# Mutating a minibinder against Tat binding protein 1-interacting protein

A phenylalanine, set between a lysine- and arginine-rich stretch and a run of isoleucines and leucines, marks a helical site on Tat binding protein 1-interacting protein from Hamiltosporidium. The binder is a three-helix miniprotein of 69 residues. All structures are computed, and each mutation's effect is inferred from how a prediction rates the interface, not from measurement.

Target, possibly one domain of the protein: MKKKNEEKSKTTVSPKDVQRDILDYINTCNRPVSIAEISINFKNEISKTILQKCLNSLVENNEIAFKLYNKTNIYVKIQSGVEVGNEEISKIENKIASLKESNASLKDQLKNLNSEISKINRLPDNITLENEISSLTKEVTKNSKKIESLKKGGVISKEDMVKVCKEHTRLKTLLKKRKDIFKNILDSILEGTGAKKSAFVEELGLSDV

Starting binder: SPSAEDTEALREESDPYSPANLFDFLGRSFRLVRRKGKMTPKVQRIFRRAHRMISKAAPEEAADALKNN

A model of the two together, with the target as the first chain:
Amino acid sequence: MKKKNEEKSKTTVSPKDVQRDILDYINTCNRPVSIAEISINFKNEISKTILQKCLNSLVENNEIAFKLYNKTNIYVKIQSGVEVGNEEISKIENKIASLKESNASLKDQLKNLNSEISKINRLPDNITLENEISSLTKEVTKNSKKIESLKKGGVISKEDMVKVCKEHTRLKTLLKKRKDIFKNILDSILEGTGAKKSAFVEELGLSDV
Amino acid sequence: SPSAEDTEALREESDPYSPANLFDFLGRSFRLVRRKGKMTPKVQRIFRRAHRMISKAAPEEAADALKNN
């Protein structure tokens, strides 16, 4: 019964109509398909010779893509990199790469600057040293002004005389302590470095060591 | 003269061994030793210890001044 409809197929279907139907199927599937799978979809009513010719024509016209996979010819819808922004996507990706490179460069510059600061300041204590020197200098200045103010009292009571003598003895003891600290530090540096005292003192510009 | 003696007592605060001058000496010494390439781990420990010595002395001086008021 169905074998007798062969003439009706000829009168209603041209090779271009078949080719269009095959194209529509491939585009609708939107997945890789083999010639055998395409033939099965059309109920094996299309001769393989005609089907191959149609597929070859579609590939030549750039309407579908072709690839050989595991000795099987497969056909797929042309992947639309023409979706608006193939070039726009590429431009954006190039911008991203450029910005990443710029960020990396800026991070490296920051790292190098921090390293250079560390080298200049030497030990972690150098920054702390500078802050503590400033704070202690202010405190010493404040105490010096307080001592000067107390000394300007003018009227010397017995209690004021005792305070002045006590302060004088305290300051004298502090001066000796300071001198001993300096000598200990200098001796330690000279011993650790092997430097000669006269040369080291001269290079630092110290006149009274 | 008492005013000359008072002036010299006040000038003791500007002596070369003040805490500020000791820190300046330490910083200059550190840079010199580093420049000459003699900054060994032993020498680094000497500088850290020296900093602690000056720091302890400076706060101790401030604390003593406050107690005497």

In the starting model, binder helix 2 lies along the target's Phe182, Phe200 and Leu204, while helix 3 covers the target's Ile185 and Ile189. Every mutant is made from, and compared with, the best design so far.

## Tyr17Asp + His51Met + Ala58Met

Problem: What happens when the binder takes Tyr17Asp in the loop after helix 1, plus His51Met and Ala58Met in helix 3?

Solution: The mutant scores below the starting design and is dropped. Tyr17 lies against the target's Arg178, Lys179 and Phe182, whereas Asp17, in a shifted complex, only grazes the target's tail. The methionines make new contacts, Met51 with the target's Ile120 and Met58 with its Arg178. Losing the aromatic ring may outweigh these gains, but the three effects cannot be separated.

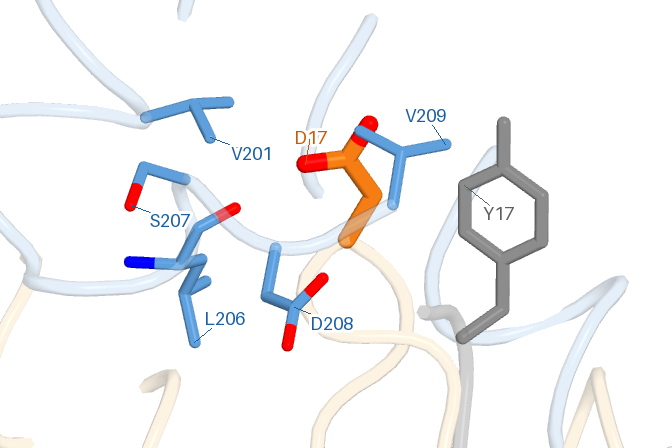
Tyr17Asp near the target's Leu206 to Val209, with the old side chain gray, the new one orange and target residues blue. Dashes in these pictures mark polar contacts in a single prediction; the text counts only contacts that most of the models share.

## Lys38Leu

Problem: How does Lys38Leu, in the loop between binder helices 2 and 3, affect the prediction?

Solution: The predicted effect is negligible, so the starting design stays. Lys38 just brushes the target's Thr193, and Leu38 settles against it as the binder shifts. This small patch apparently offers little reward.

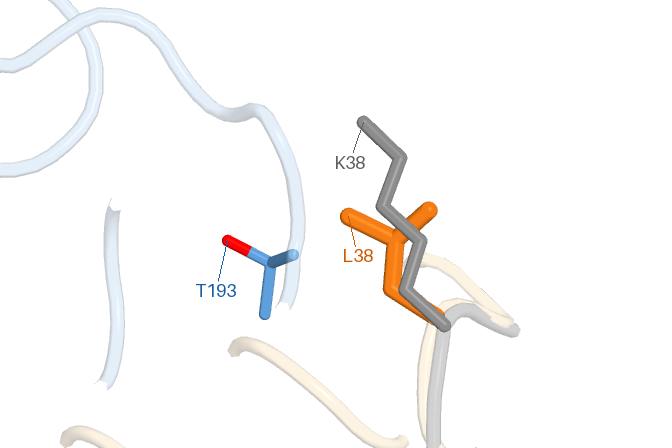
Lys38Leu beside the target's Thr193.

## Lys67Leu

Problem: Does Lys67Leu, near the end of binder helix 3, alter predicted affinity?

Solution: It scores level with the starting design and is not kept. Neither side chain holds a contact with the target, which probably explains the indifference, even though the binder moves and its Asp15 leaves the target's Leu175.

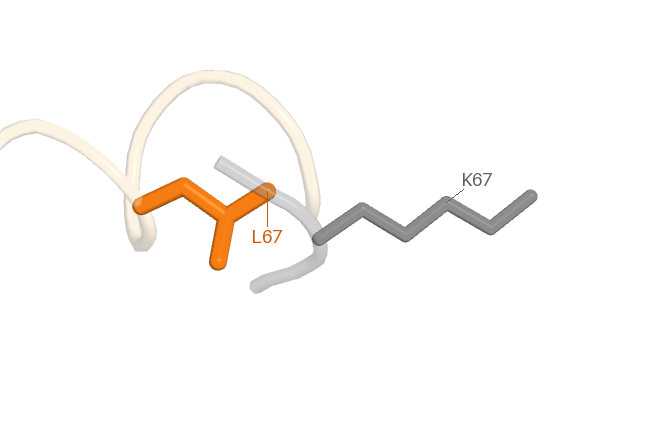
Lys67Leu, with no target residue close enough to draw.

## Phe23Val + Ser55His + Ala62Gln

Problem: How does the binder fare with Phe23Val in helix 2 and Ser55His and Ala62Gln in helix 3?

Solution: The calculation shows no preference, and the starting design remains. Phe23 touches the target's Leu129, which the smaller valine does not reach in the shifted model. Positions 55 and 62 stay unengaged. The Leu129 contact seems dispensable, at least in this combination.

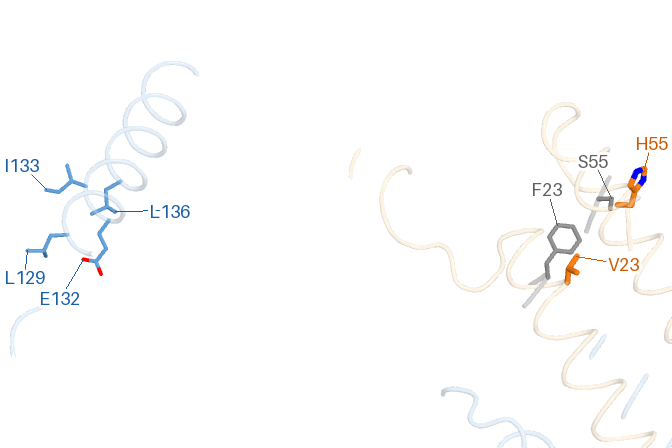
Phe23Val and Ser55His with the target's Leu129, Glu132, Ile133 and Leu136.

## Pro59Val

Problem: What follows from Pro59Val, within binder helix 3?

Solution: This mutation is expected to enhance affinity, and the mutant becomes the best design so far. Neither residue makes a lasting target contact, so direct packing does not explain it. Proline lacks a backbone amide hydrogen and disrupts helices, so replacing it may let helix 3 settle differently. The binder does reposition: its Ser1 reaches the target's Met161, and its Glu12 touches Leu174 and forms a salt bridge with Arg170, while its Pro19 leaves Arg178.

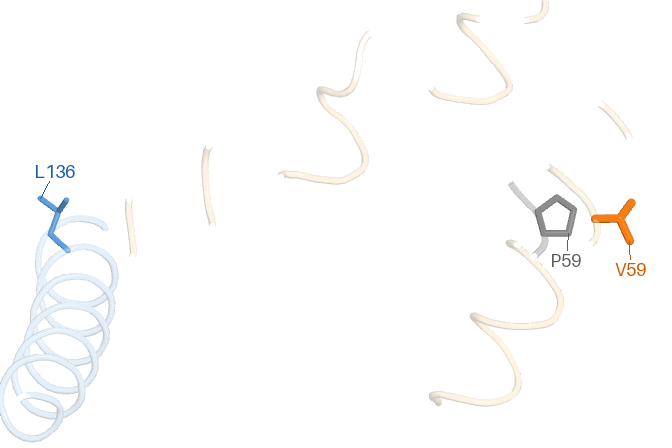
Pro59Val with the target's Leu136.

## Ser14Ala

Problem: With Val59 in place, what does Ser14Ala in binder helix 1 do?

Solution: Predicted affinity is essentially unchanged, and the mutation is set aside. Position 14 has no persistent contact in either form. Binder Arg11 gains the target's Glu167 and Leu171 while Ser1 and Glu12 lose their partners, perhaps an even exchange.

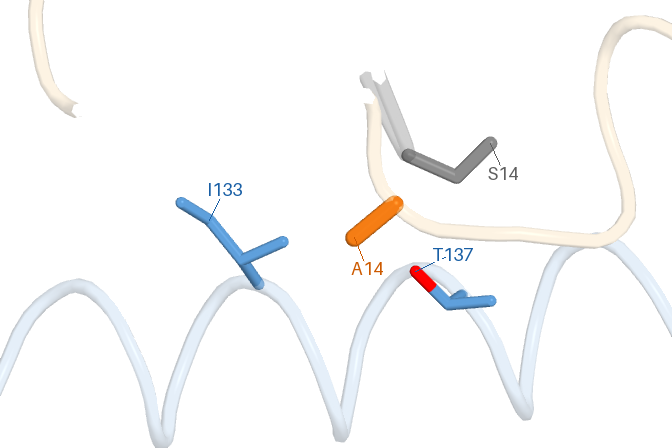
Ser14Ala with the target's Ile133 and Thr137.

## Glu61Lys

Problem: What is the effect of reversing a charge in binder helix 3 with Glu61Lys?

Solution: The calculation strongly disfavors it, and it is discarded. In the best design so far, Glu61 rests on the target's Leu174 and forms a salt bridge with its Arg178. Lys61 still touches Arg178 but now sets positive charge beside positive charge. The binder shifts, and its Ser1, Leu10 and Glu12 lose contacts. Trading attraction for repulsion is the likely cause.

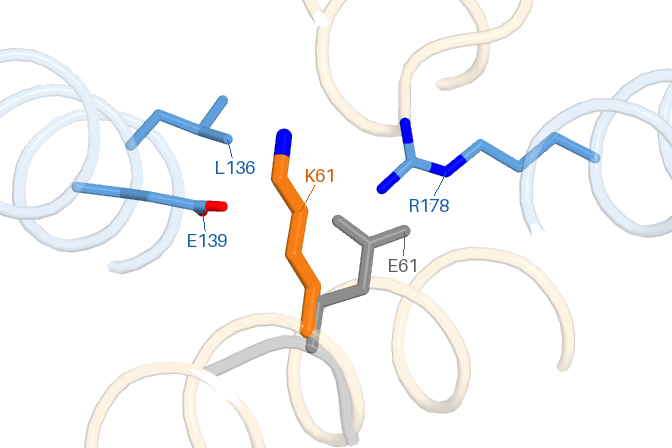
Glu61Lys with the target's Arg178, Leu136 and Glu139.

## Lys38Ser

Problem: How does a small polar residue do in the binder's second loop, as Lys38Ser?

Solution: The mutant scores about the same as the best design so far and is not adopted. Lysine and serine both contact the target's Thr193 here, suggesting that neither length nor charge matters much. A few contacts elsewhere come and go.

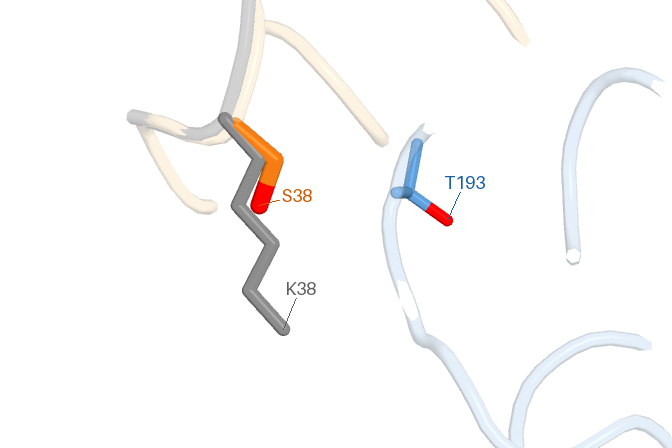
Lys38Ser beside the target's Thr193.

## Phe25Lys

Problem: What does Phe25Lys, in binder helix 2, do to the interface?

Solution: The predicted effect is negative, so Phe25 stays. Its ring sits among the target's Phe182, Ile185, Leu186, Leu204 and Leu206. Lysine retains only Phe182 and Leu206, and in the altered arrangement binder Leu22 loses the target's Ile181. A slender, charged chain probably fills this hydrophobic pocket poorly.

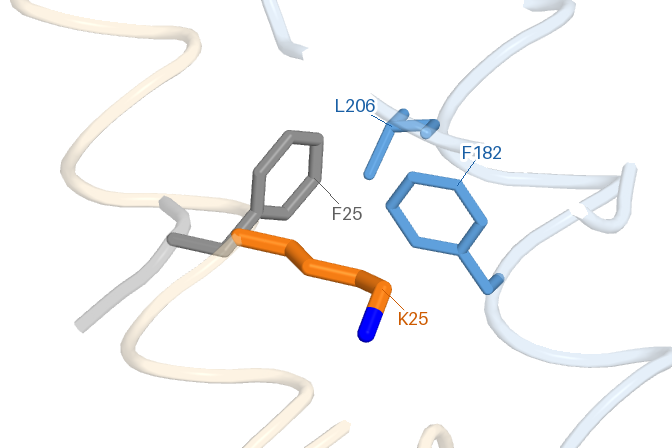
Phe25Lys with the target's Phe182 and Leu206.

## Phe25Met

Problem: And how does an uncharged side chain at that position, Phe25Met, compare?

Solution: It scores below the best design so far and is also dropped. Of the ring's partners, methionine keeps only the target's Phe182. Charge therefore cannot be the whole explanation at this position: both results suggest that the pocket prefers a broad, rigid side chain to a flexible one.

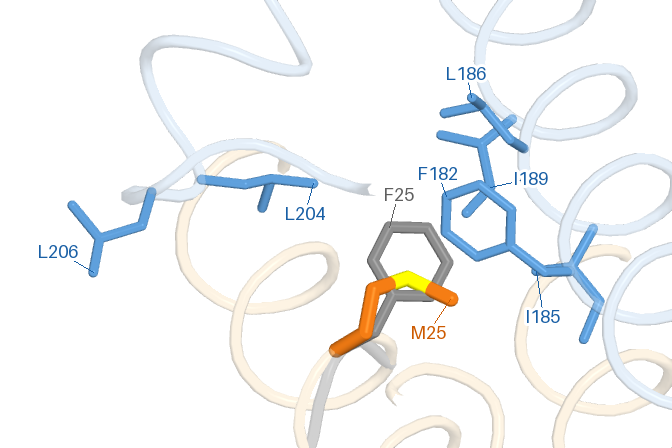
Phe25Met with the target's Phe182, Ile185, Leu186, Leu204 and Leu206.

## Tyr17Leu + Arg28Val + Asn68Tyr

Problem: What results from Tyr17Leu in the binder's first loop, Arg28Val in helix 2 and Asn68Tyr at the end of helix 3?

Solution: The combination is expected to reduce affinity and is not carried forward. Leu17 keeps tyrosine's partners, the target's Arg178, Lys179 and Phe182. Val28 touches the target's Leu204 but cannot make arginine's hydrogen bond to that backbone. Tyr68 leans on the target's Arg170, which asparagine only skims. The lost hydrogen bond or lost ring could be responsible, but neither is isolated, and helix 1 contacts also rearrange.

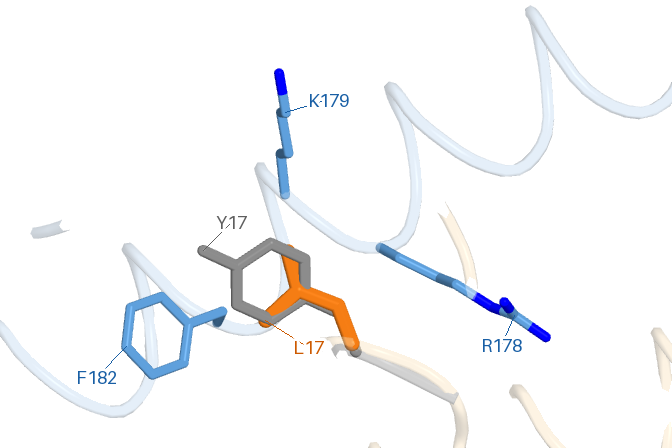
Tyr17Leu with the target's Arg178, Lys179 and Phe182.

## Thr7Val + Ser14Ala + Lys38Leu

Problem: How do Thr7Val and Ser14Ala in binder helix 1 work together with Lys38Leu in the second loop?

Solution: The calculation favors this mutant, and all three mutations join Val59 in the best design so far. Val7 rests against the target's His168, which threonine scarcely reaches. Ala14, unlike serine, touches the target's Leu175 and makes a backbone hydrogen bond to its Arg178. Leu38 keeps the Thr193 contact. As the binder shifts, its Arg11 pairs with the target's Glu167 and its Leu10 trades Leu175 for Lys172, while the Glu12 salt bridge is lost.

A less polar helix 1 may seat better on the target. Ser14Ala and Lys38Leu are each neutral alone, but Thr7Val is not tested alone, so the credit belongs to the combination.

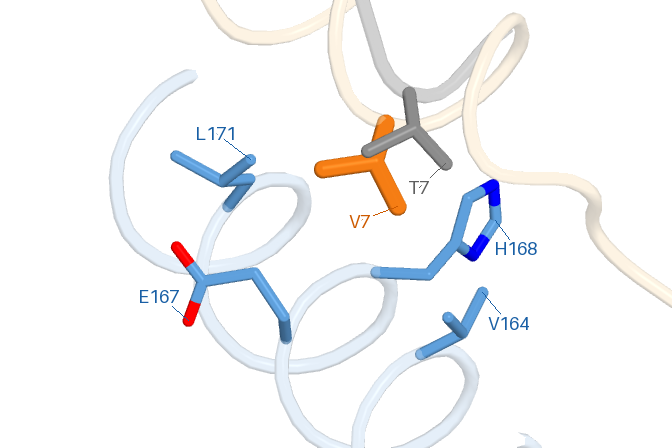
Thr7Val with the target's Val164, Glu167, His168 and Leu171.

## Gln44Leu

Problem: On this new background, what does Gln44Leu in binder helix 3 change?

Solution: The predicted effect is neutral, and Gln44 is retained. Glutamine has only a glancing contact with the target's Ile120, and leucine finds no regular partner. A new hydrogen bond from binder Arg49 to the target's Asn184 brings no evident benefit.

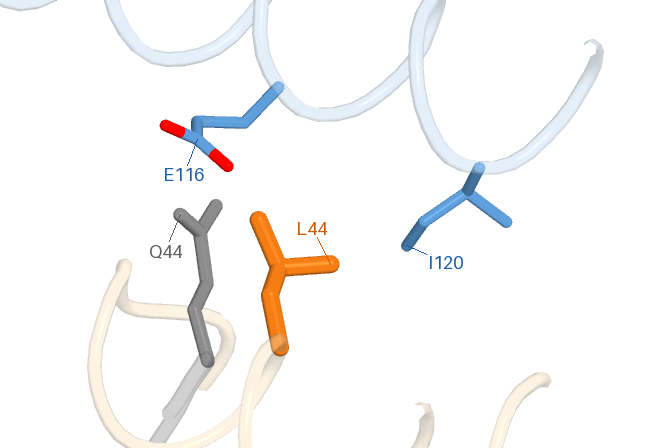
Gln44Leu with the target's Glu116 and Ile120.

## Ala4Tyr

Problem: What happens when Ala4Tyr puts a large ring at the start of binder helix 1?

Solution: The mutant scores on a par with the best design so far and is left behind. Tyrosine turns alanine's faint contact with the target's Val164 into a fuller one as the binder moves. Extra packing at this edge seems to add little.

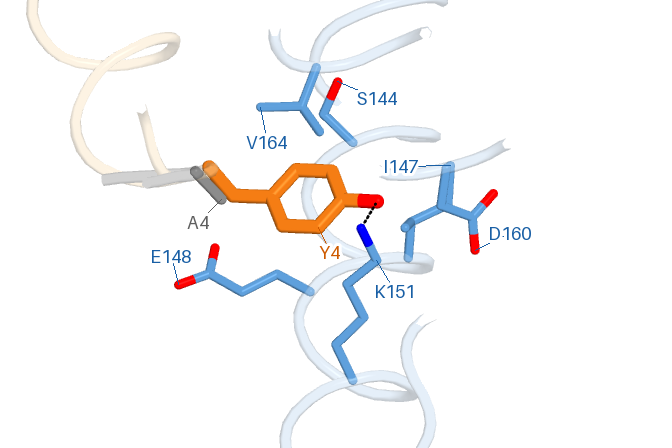
Ala4Tyr with the target's Val164, Asp160, Ile147 and Lys151.

## Leu10Glu + Ala20Glu + Leu22Met

Problem: How does the binder respond to Leu10Glu in helix 1 with Ala20Glu and Leu22Met in helix 2?

Solution: The predicted effect is negative, and none is kept. Leu10 nestles against the target's His168, Leu171 and Lys172; glutamate loses them all, and binder Val7 and Arg11 lose contacts too. Glu20 gives up alanine's marginal contact with the target's Glu130, while Met22 preserves those with Ile181 and Phe182. Loosening of helix 1 through Leu10Glu is the most plausible reading, though no single mutant confirms it.

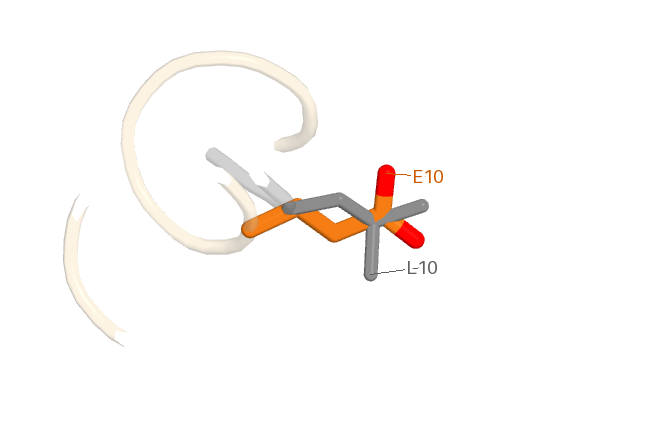
Leu10Glu, with no target residue near enough to show.

## Gln44Met

Problem: Does Gln44Met, a flexible hydrophobic substitution in binder helix 3, make a difference?

Solution: The calculation is indifferent, so glutamine stays. The binder shifts, and methionine, like leucine, fails to take up the light contact with the target's Ile120. Position 44 appears peripheral.

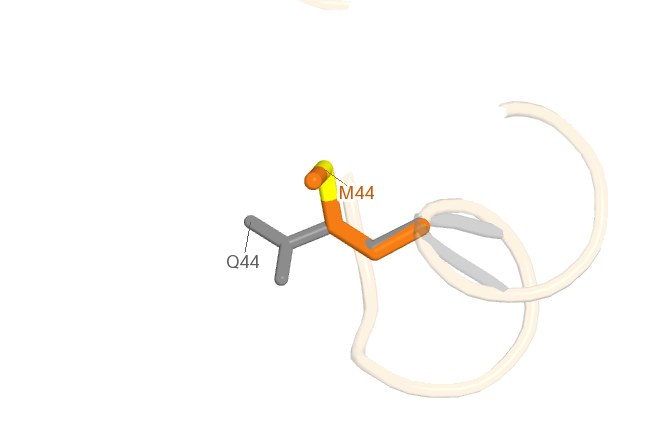
Gln44Met, with no target residue within drawing range.

## Ala20Gly

Problem: What comes of removing a methyl group in binder helix 2 with Ala20Gly?

Solution: No real change in affinity is expected, and alanine is kept. Only a fleeting contact with the target's Glu130 disappears, and it probably contributes little.

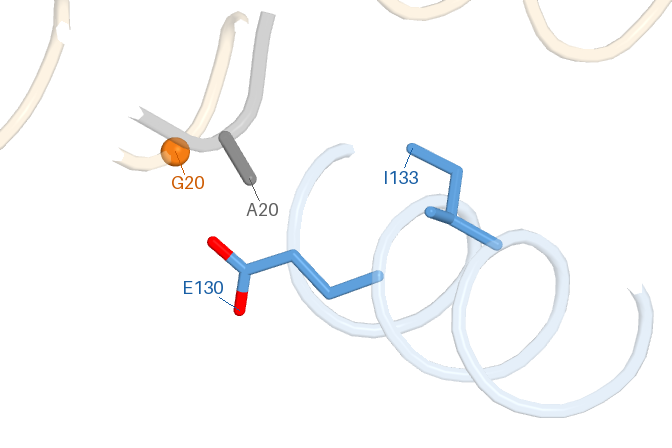
Ala20Gly with the target's Glu130 and Ile133.

## Leu38Gln

Problem: How does Leu38Gln, a polar replacement in the binder's second loop, fare?

Solution: It scores about even with the best design so far, which keeps Leu38. Glutamine touches the target's Thr193 just as leucine does, consistent with a position that tolerates varied chemistry.

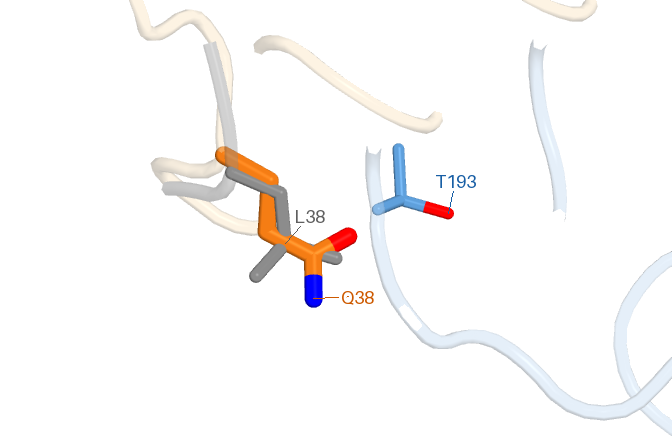
Leu38Gln beside the target's Thr193.

## What this target wants

The overall best design is Thr7Val + Ser14Ala + Lys38Leu + Pro59Val. It scores far above the starting design, and its interface is predicted with confidence.

Final binder: SPSAEDVEALREEADPYSPANLFDFLGRSFRLVRRKGLMTPKVQRIFRRAHRMISKAAVEEAADALKNN

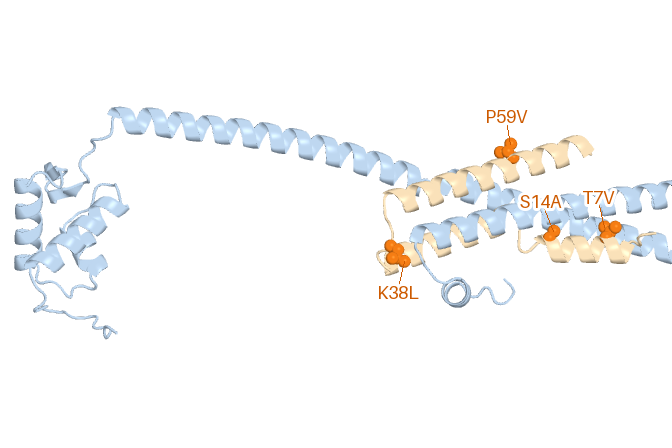
The final complex, with the target pale blue, the binder pale orange and the side chains that differ from the start as orange spheres.

The clearest predicted preferences are for phenylalanine at binder position 25, in the pocket formed by the target's Phe182, Ile185, Leu186, Leu204 and Leu206, and for glutamate at 61, opposite the target's Arg178. The predictions also favor valine over proline at 59, apparently through an indirect effect.

Combined mutants suggest, less firmly, a nonpolar helix 1 face of Val7, Leu10 and Ala14 along the target's His168 to Leu175. They also support keeping Tyr17 against the target's Arg178, Lys179 and Phe182, and Arg28 hydrogen-bonded to the Leu204 backbone. Binder Leu32, Val33, Val43, Ile46, Phe47 and Ile54 supply further modelled hydrophobic contacts, and Lys36 pairs with the target's Glu203, but these positions are untested.

The substitutions tried singly at binder positions 4, 20, 38, 44 and 67 matter little. The predictions favor avoiding positive charge at 61, flexible replacements for the ring at 25 and, more tentatively, acidic residues at 10 and 17.